# Editing a nanobody against a bacterial thioredoxin-like protein

How can a binder grip a surface that mixes exposed loop backbone, small polar side chains and oily groups? That is the problem at this site on a bacterial thioredoxin-like fold domain-containing protein. All structures and outcomes here are computed, and none has been measured.

Target sequence: MSKVKVEFINTCSCCEEYGRIIRSVASGHGDKVEVKIYIAGKDFDYLKKYGPVTRGTMIINGEKRLDTLSREIIEKAVTDALARSGD

Starting nanobody sequence: QVKLEESGGGLVQAGGSLRLSCAASERTFDNSEVAWFRQAPGAEREFVAVILSRGDDAYYADSVKGRFTISRDNAKVTVYLQMNNLKREDTAVYFCAVFLFIFTPDDYSPRVYWGQGTQVTVSS

A model of the two together, with the target as the first chain:
């Protein structure tokens, strides 16, 4: 049906790993997941949708926000979102 | 390091206006994003408005678009939030925040400085 859109707002070098994990997880689902990564302080387009953030923040389909991240949390969030879009 | 002082809050009737000020101890506004957030009792803090260092670029939460205007006076090192047509739902503690991003060749580190907040109360 529709693609799952995953956005990540990277706020520091300490959270760059999560951007890499997000891309890795997304690649495992082919064309079903698209990823956009923003660098806070350099990319400003996300501000009109989400406002500023204080931590690295993953956003699913423009709505669900996650700012406590791990590989396991990222994998589950993507899988859960894919299950919903399959309905 | 950076100290922020909010002022201009108070009690106002619905439909009224207030202007909040956020004064900084240093000239950090030239190269920073400055934002207003608000927090009602029992709620999470929410984004209100942000102004970029490059003058007129400003963004607003949907709930305040058309009613609130954020502006900057670099000479006074002050950011303002003009709040018009206030509603009971606007009642909250309003916080000023400065987002300063420092970039190096291999690293970057955000710094966020918060004010202590100013109360806005809208009565019917």
């Amino acid at each position: 049906m529709s693609k799952v859109k995953v956005e990540f707002i990277n706020t520091c070098s300490c959270c760059e790993e999560y951007g890499r994990i997000i891309r890795s997880v997304a690649s495992g689902h082919g064309d079903k997941v698209e990823v956009k990564i923003y660098i806070a302080g350099k990319d400003f387009d996300y501000l009109k949708k989400y406002g500023p953030v204080t931590r690295g923040t993953m956003i699913i389909n423009g709505e669900k926000r996650l700012d406590t991240l791990s590989r396991e949390i990222i994998e589950k969030a993507v899988t859960d979102a894919l299950a919903r879009s399959g309905d | 390091q950076v100290k922020l002082e909010e002022s201009g809050g108070g009690l106002v009737q619905a439909g009224g206006s207030l202007r909040l000020s956020c004064a900084a101890s240093e000239r950090t506004f030239d190269n920073s994003e400055v934002a207003w957030f608000r927090q009602a009792p029992g709620a999470e803090r929410e984004f209100v408005a942000v102004i970029l260092s490059r003058g007129d670029d400003a963004y607003y939460a949907d709930s305040v678009k058309g009613r609130f205007t954020i502006s900057r006076d670099n000479a006074k090192v002050t950011v303002y939030l003009q709040m018009n047509n206030l509603k009971r739902e606007d009642t909250a503690v309003y916080f000023c925040a400065v987002f300063l991003f420092i970039f190096t060749p291999d690293d970057y580190s955000p710094r966020v400085y918060w004010g202590q907040g100013t109360q806005v109360t809208v009565s019917s």

Numbering runs sequentially along each chain, without an antibody scheme. The nanobody's framework and CDR2 loop meet the target between Phe44 and Pro52, while its CDR3 loop reaches Asn10 to Ser13, Ile39 to Lys42, Pro52 and Thr54. Every design edits the parent sequence, meaning the best so far, and is compared with it.

## Design 1: F103I

Can isoleucine stand in for Phe103 in CDR3?

Prediction: The design scores below the parent sequence. The ring lies against the target's Gly41 and Lys42, but with isoleucine the binder cannot be placed reliably. Glycine leaves backbone exposed, which may suit a flat ring better than a branched chain.

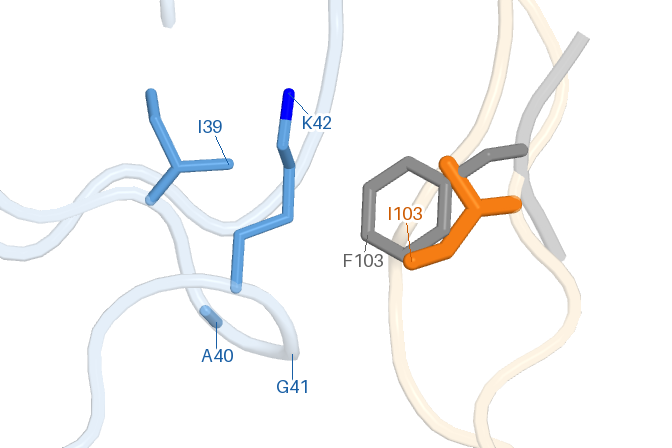
F103I near target Ile39 to Lys42, with the old side chain gray, the new one orange and target residues blue. The close-ups each come from a single predicted structure, whose polar contacts are dashed; the text goes by what most predictions agree on, which may be fewer bonds.

## Design 2: S109Y

What happens when Ser109 in CDR3 becomes tyrosine?

Prediction: Binding improves, and S109Y joins the parent sequence. Serine has no lasting contact, and tyrosine only grazes the target's Thr11 and Cys12. The benefit may be indirect: binder Val50 gains contact with Leu47, Phe101 reaches Thr11, and Tyr108 hydrogen-bonds to the Asn10 backbone.

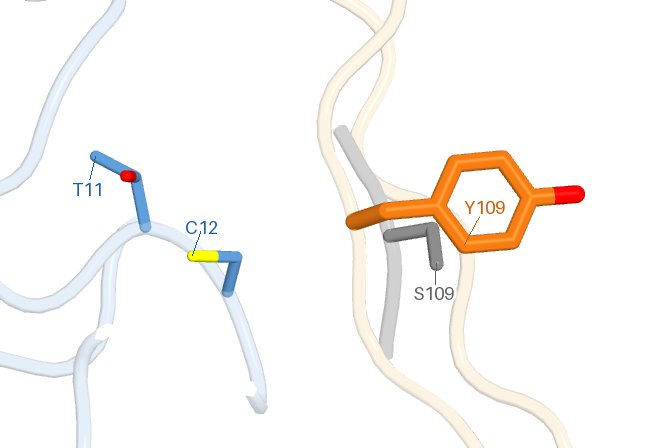
S109Y beside target Thr11 and Cys12.

## Design 3: E33D

Does shortening Glu33 in CDR1 matter?

Prediction: E33D is harmful. Glutamate rests against the target's Phe44, which aspartate hardly reaches, and binder Val50 loses Leu47. The charge is unchanged, so length is the likely cause.

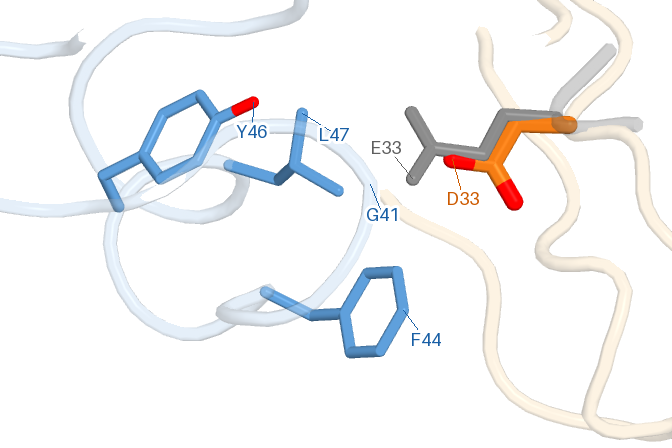
E33D with target Gly41, Phe44, Tyr46 and Leu47.

## Design 4: R111E

What does reversing the charge of Arg111 in CDR3 do?

Prediction: R111E is harmless but brings no gain, so it is not kept. Neither side chain engages the target consistently, which probably explains the indifference.

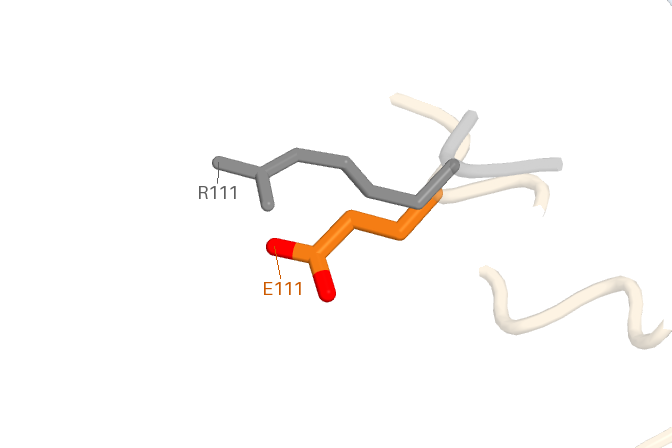
R111E, with no target residue close enough to draw.

## Design 5: F103D

How does aspartate fare at CDR3 position 103?

Prediction: Binding is much weaker. In this parent sequence the ring covers the target's Ile39, Gly41 and Lys42, while aspartate holds none of them, despite the lysine's opposite charge. Binder Pro110 gains Thr11, but Phe101 loses it and Tyr108 releases Asn10, suggesting that the ring supports its neighbours.

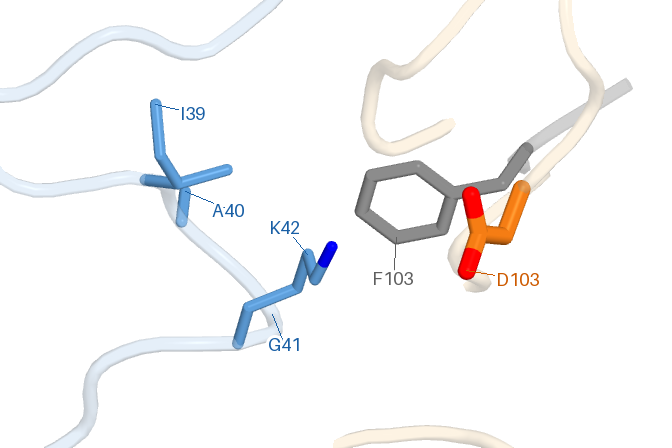
F103D near target Ile39 to Lys42.

## Design 6: L100E

Can Leu100 in CDR3 take a negative charge?

Prediction: The design comes out about level, and the parent sequence stays. Neither leucine nor glutamate settles against the target, so this position appears to contribute little to the interface.

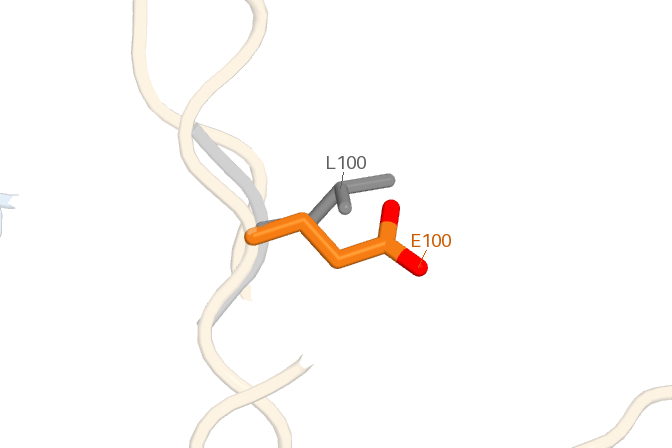
L100E, with no target residue near enough to show.

## Design 7: F99P + F103V + Y108Q

What if these CDR3 rings become proline, valine and glutamine?

Prediction: The design falls far behind, with no dependable binding arrangement. In the parent sequence, Phe99 covers the target's Pro52 and Thr54, Phe103 covers Ile39, Gly41 and Lys42, and Tyr108 lies along Asn10 to Ser13. Losing so much aromatic surface plausibly hurts, but no single edit can be blamed from this design.

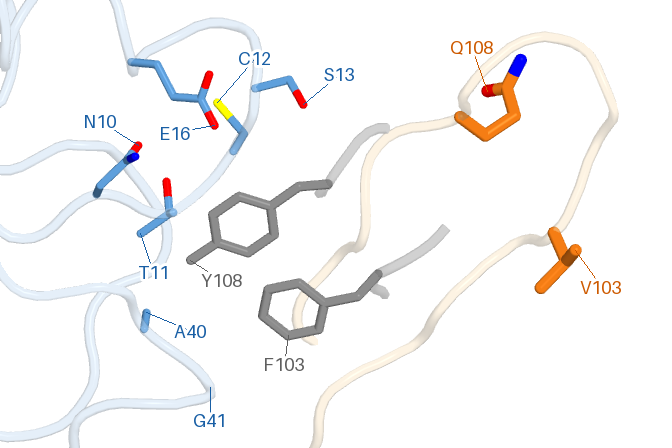
Y108Q and F103V laid onto the earlier design's pose, near target Asn10 to Ser13, Ala40 and Gly41.

## Design 8: L52D + Y59D + Y108W

How do two aspartates in CDR2 combine with tryptophan in CDR3?

Prediction: The combination severely impairs binding and leaves the placement uncertain. Binder Leu52 had met the target's Phe44, and Tyr59 its Leu47 and Lys48. Burying charges there could be costly, and tryptophan lacks the hydroxyl of Tyr108, but the effects cannot be separated.

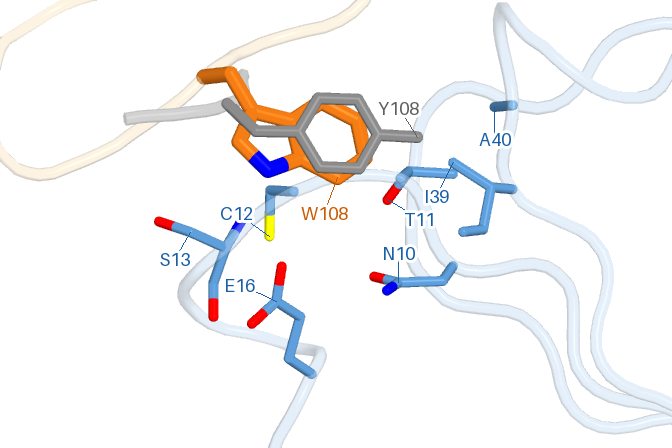
Y108W with target Asn10 to Ser13, Ile39 and Ala40.

## Design 9: F103G

What follows from removing the side chain of Phe103 in CDR3?

Prediction: The design scores far below the parent sequence. Glycine gives up the target's Ile39, Gly41 and Lys42. Binder Pro110 gains Thr11, but Glu33, Phe101 and Tyr108 each lose an interaction. Alongside the isoleucine and aspartate results, this suggests a preference for a broad ring.

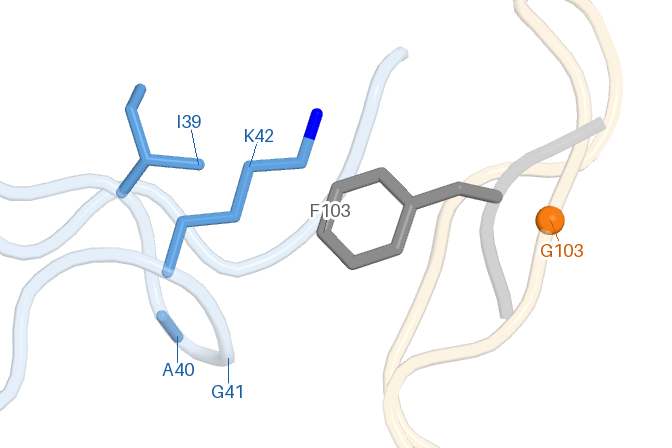
F103G near target Ile39 to Lys42.

## Design 10: L52F

How does phenylalanine compare with Leu52 in CDR2?

Prediction: L52F is very harmful. Leucine sits against the target's Phe44, whereas the edited binder finds no convincing position. Both residues are hydrophobic, so the ring may be too bulky or rigid for this spot.

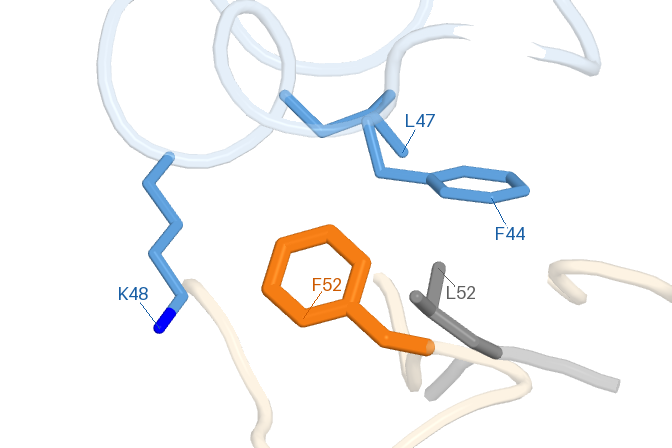
L52F beside target Phe44, Leu47 and Lys48.

## Design 11: F99Q

Can glutamine take over from Phe99 in CDR3?

Prediction: Binding is far weaker, and the modelled complex becomes unreliable. Phenylalanine covers the target's Pro52 and Thr54. Aromatic rings stack well on proline, and a flexible polar amide is probably a poor substitute.

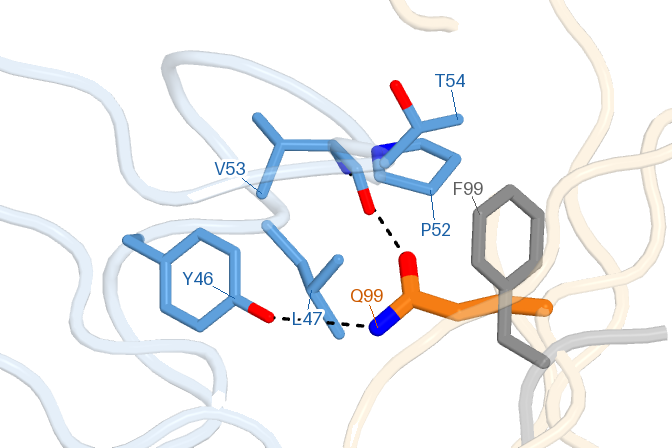
F99Q near target Leu47 and Pro52 to Thr54.

## Design 12: F99L + F101R + D107G

What do leucine, arginine and glycine do together in CDR3?

Prediction: The design comes out well behind. Leu99 keeps the target's Pro52 but loses Thr54. Arg101 hydrogen-bonds to the Ala40 backbone, replacing a ring that covered Thr11, Ala40 and Gly41. Gly107 drops a hydrogen bond to Ser13, and binder Phe103 slips off Ile39 and Gly41. The new bond apparently cannot repay the combined losses.

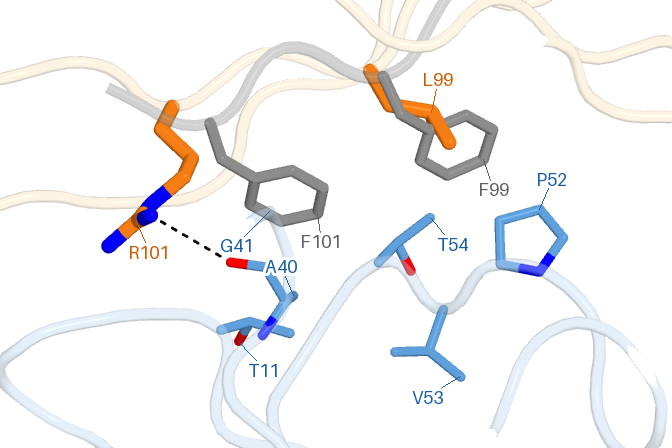
F101R and F99L with target Thr11, Ala40, Gly41, Pro52 and Thr54.

## Design 13: D107L

What if Asp107 in CDR3 turns hydrophobic?

Prediction: D107L impairs binding. Aspartate hydrogen-bonds to the target's Ser13, which leucine merely brushes. Binder Pro110 gains Thr11, but Val50, Phe101 and Phe103 each lose a contact. The polar link may help hold the loop in place.

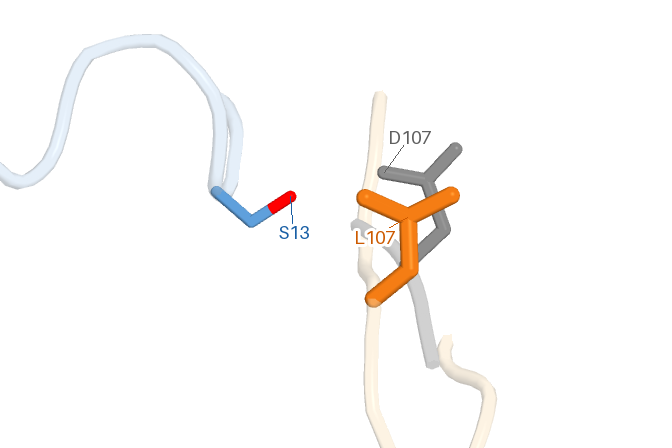
D107L beside target Ser13.

## Design 14: F101N

How does asparagine perform in place of Phe101 in CDR3?

Prediction: The design scores far lower. The ring's contacts with the target's Thr11, Ala40 and Gly41 give way to faint ones with Gly41 and Phe44, and the binder shifts. Its Tyr109 gains a hydrogen bond to Asn10, while Asp107 loses its bond to Ser13. The ring seems to help set the binder's position.

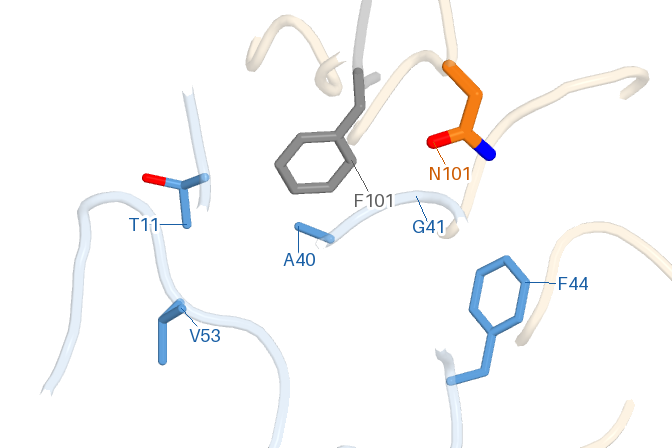
F101N with target Thr11, Ala40, Gly41 and Phe44.

## Design 15: Y108Q

What does glutamine at CDR3 position 108 do by itself?

Prediction: Y108Q is highly harmful, leaving no trustworthy placement. Tyrosine lies against the target's Asn10, Thr11, Cys12 and Ile39, hydrogen-bonds to the backbone of Asn10 and Ala40, and bonds to Ser13 through its own backbone. Glutamine can also form hydrogen bonds, but presumably lacks the shape to fill this space.

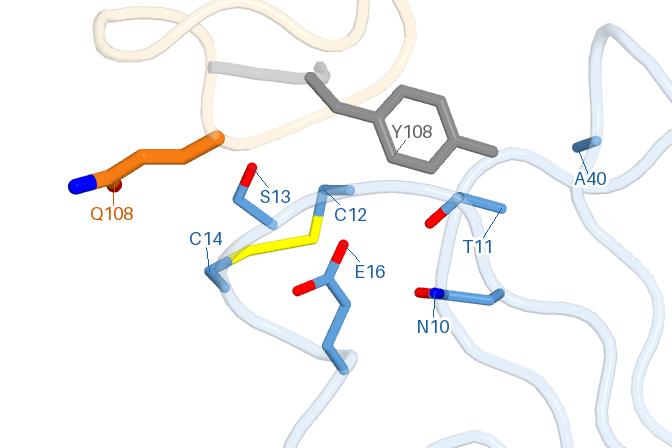
Y108Q laid onto the earlier design's pose, near target Asn10 to Cys14 and Ala40.

## Design 16: D57E + L100E + P110L

What happens with glutamate at CDR2 position 57, plus glutamate and leucine in CDR3?

Prediction: The design comes out ahead, and all three edits are kept. Positions 57 and 100 form no persistent target contacts before or after. Pro110 only skims the target's Thr11, Cys12 and Thr54, whereas leucine settles against both threonines. Binder Glu33, Val50 and Phe101 each lose a contact. L100E alone changed little, and leucine's fit is a plausible source of the gain, but no design isolates it.

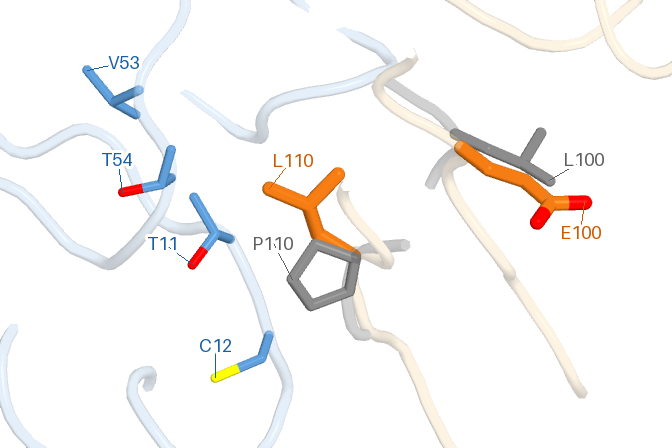
P110L and L100E, with target Thr11, Cys12, Val53 and Thr54.

## What this target wants

The best design carries D57E + L100E + S109Y + P110L. It comes out far ahead of the start in the prediction, with moderate confidence in its interface.

Final sequence: QVKLEESGGGLVQAGGSLRLSCAASERTFDNSEVAWFRQAPGAEREFVAVILSRGDEAYYADSVKGRFTISRDNAKVTVYLQMNNLKREDTAVYFCAVFEFIFTPDDYYLRVYWGQGTQVTVSS

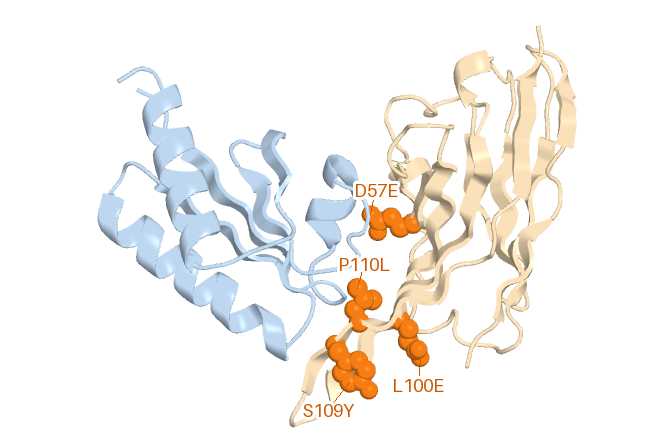
The final complex, with the target pale blue, the binder pale orange and side chains that differ from the start as orange spheres.

The predictions favor an aromatic CDR3: Phe99 on the target's Pro52 and Thr54, Phe101 on Ala40 and Gly41, Phe103 on Ile39, Gly41 and Lys42, and Tyr108 combining close fit with hydrogen bonds around Asn10 to Ser13. They also favor a hydrogen-bonding side chain at binder position 107, tyrosine at 109 and, more tentatively, leucine at 110.

Outside CDR3, leucine suits binder position 52, against the target's Phe44 and Leu47, and glutamate is preferred to aspartate at 33, although its contact is absent from the final model. Binder Tyr59 meets Leu47 and Lys48, while Phe37, Phe47 and Val50 surround Pro52, but none was tested alone.

Binder positions 100 and 111 tolerate glutamate. The edits to avoid, according to the predictions, are smaller or polar replacements for the rings at 99, 101, 103 and 108, phenylalanine at 52, and leucine at 107.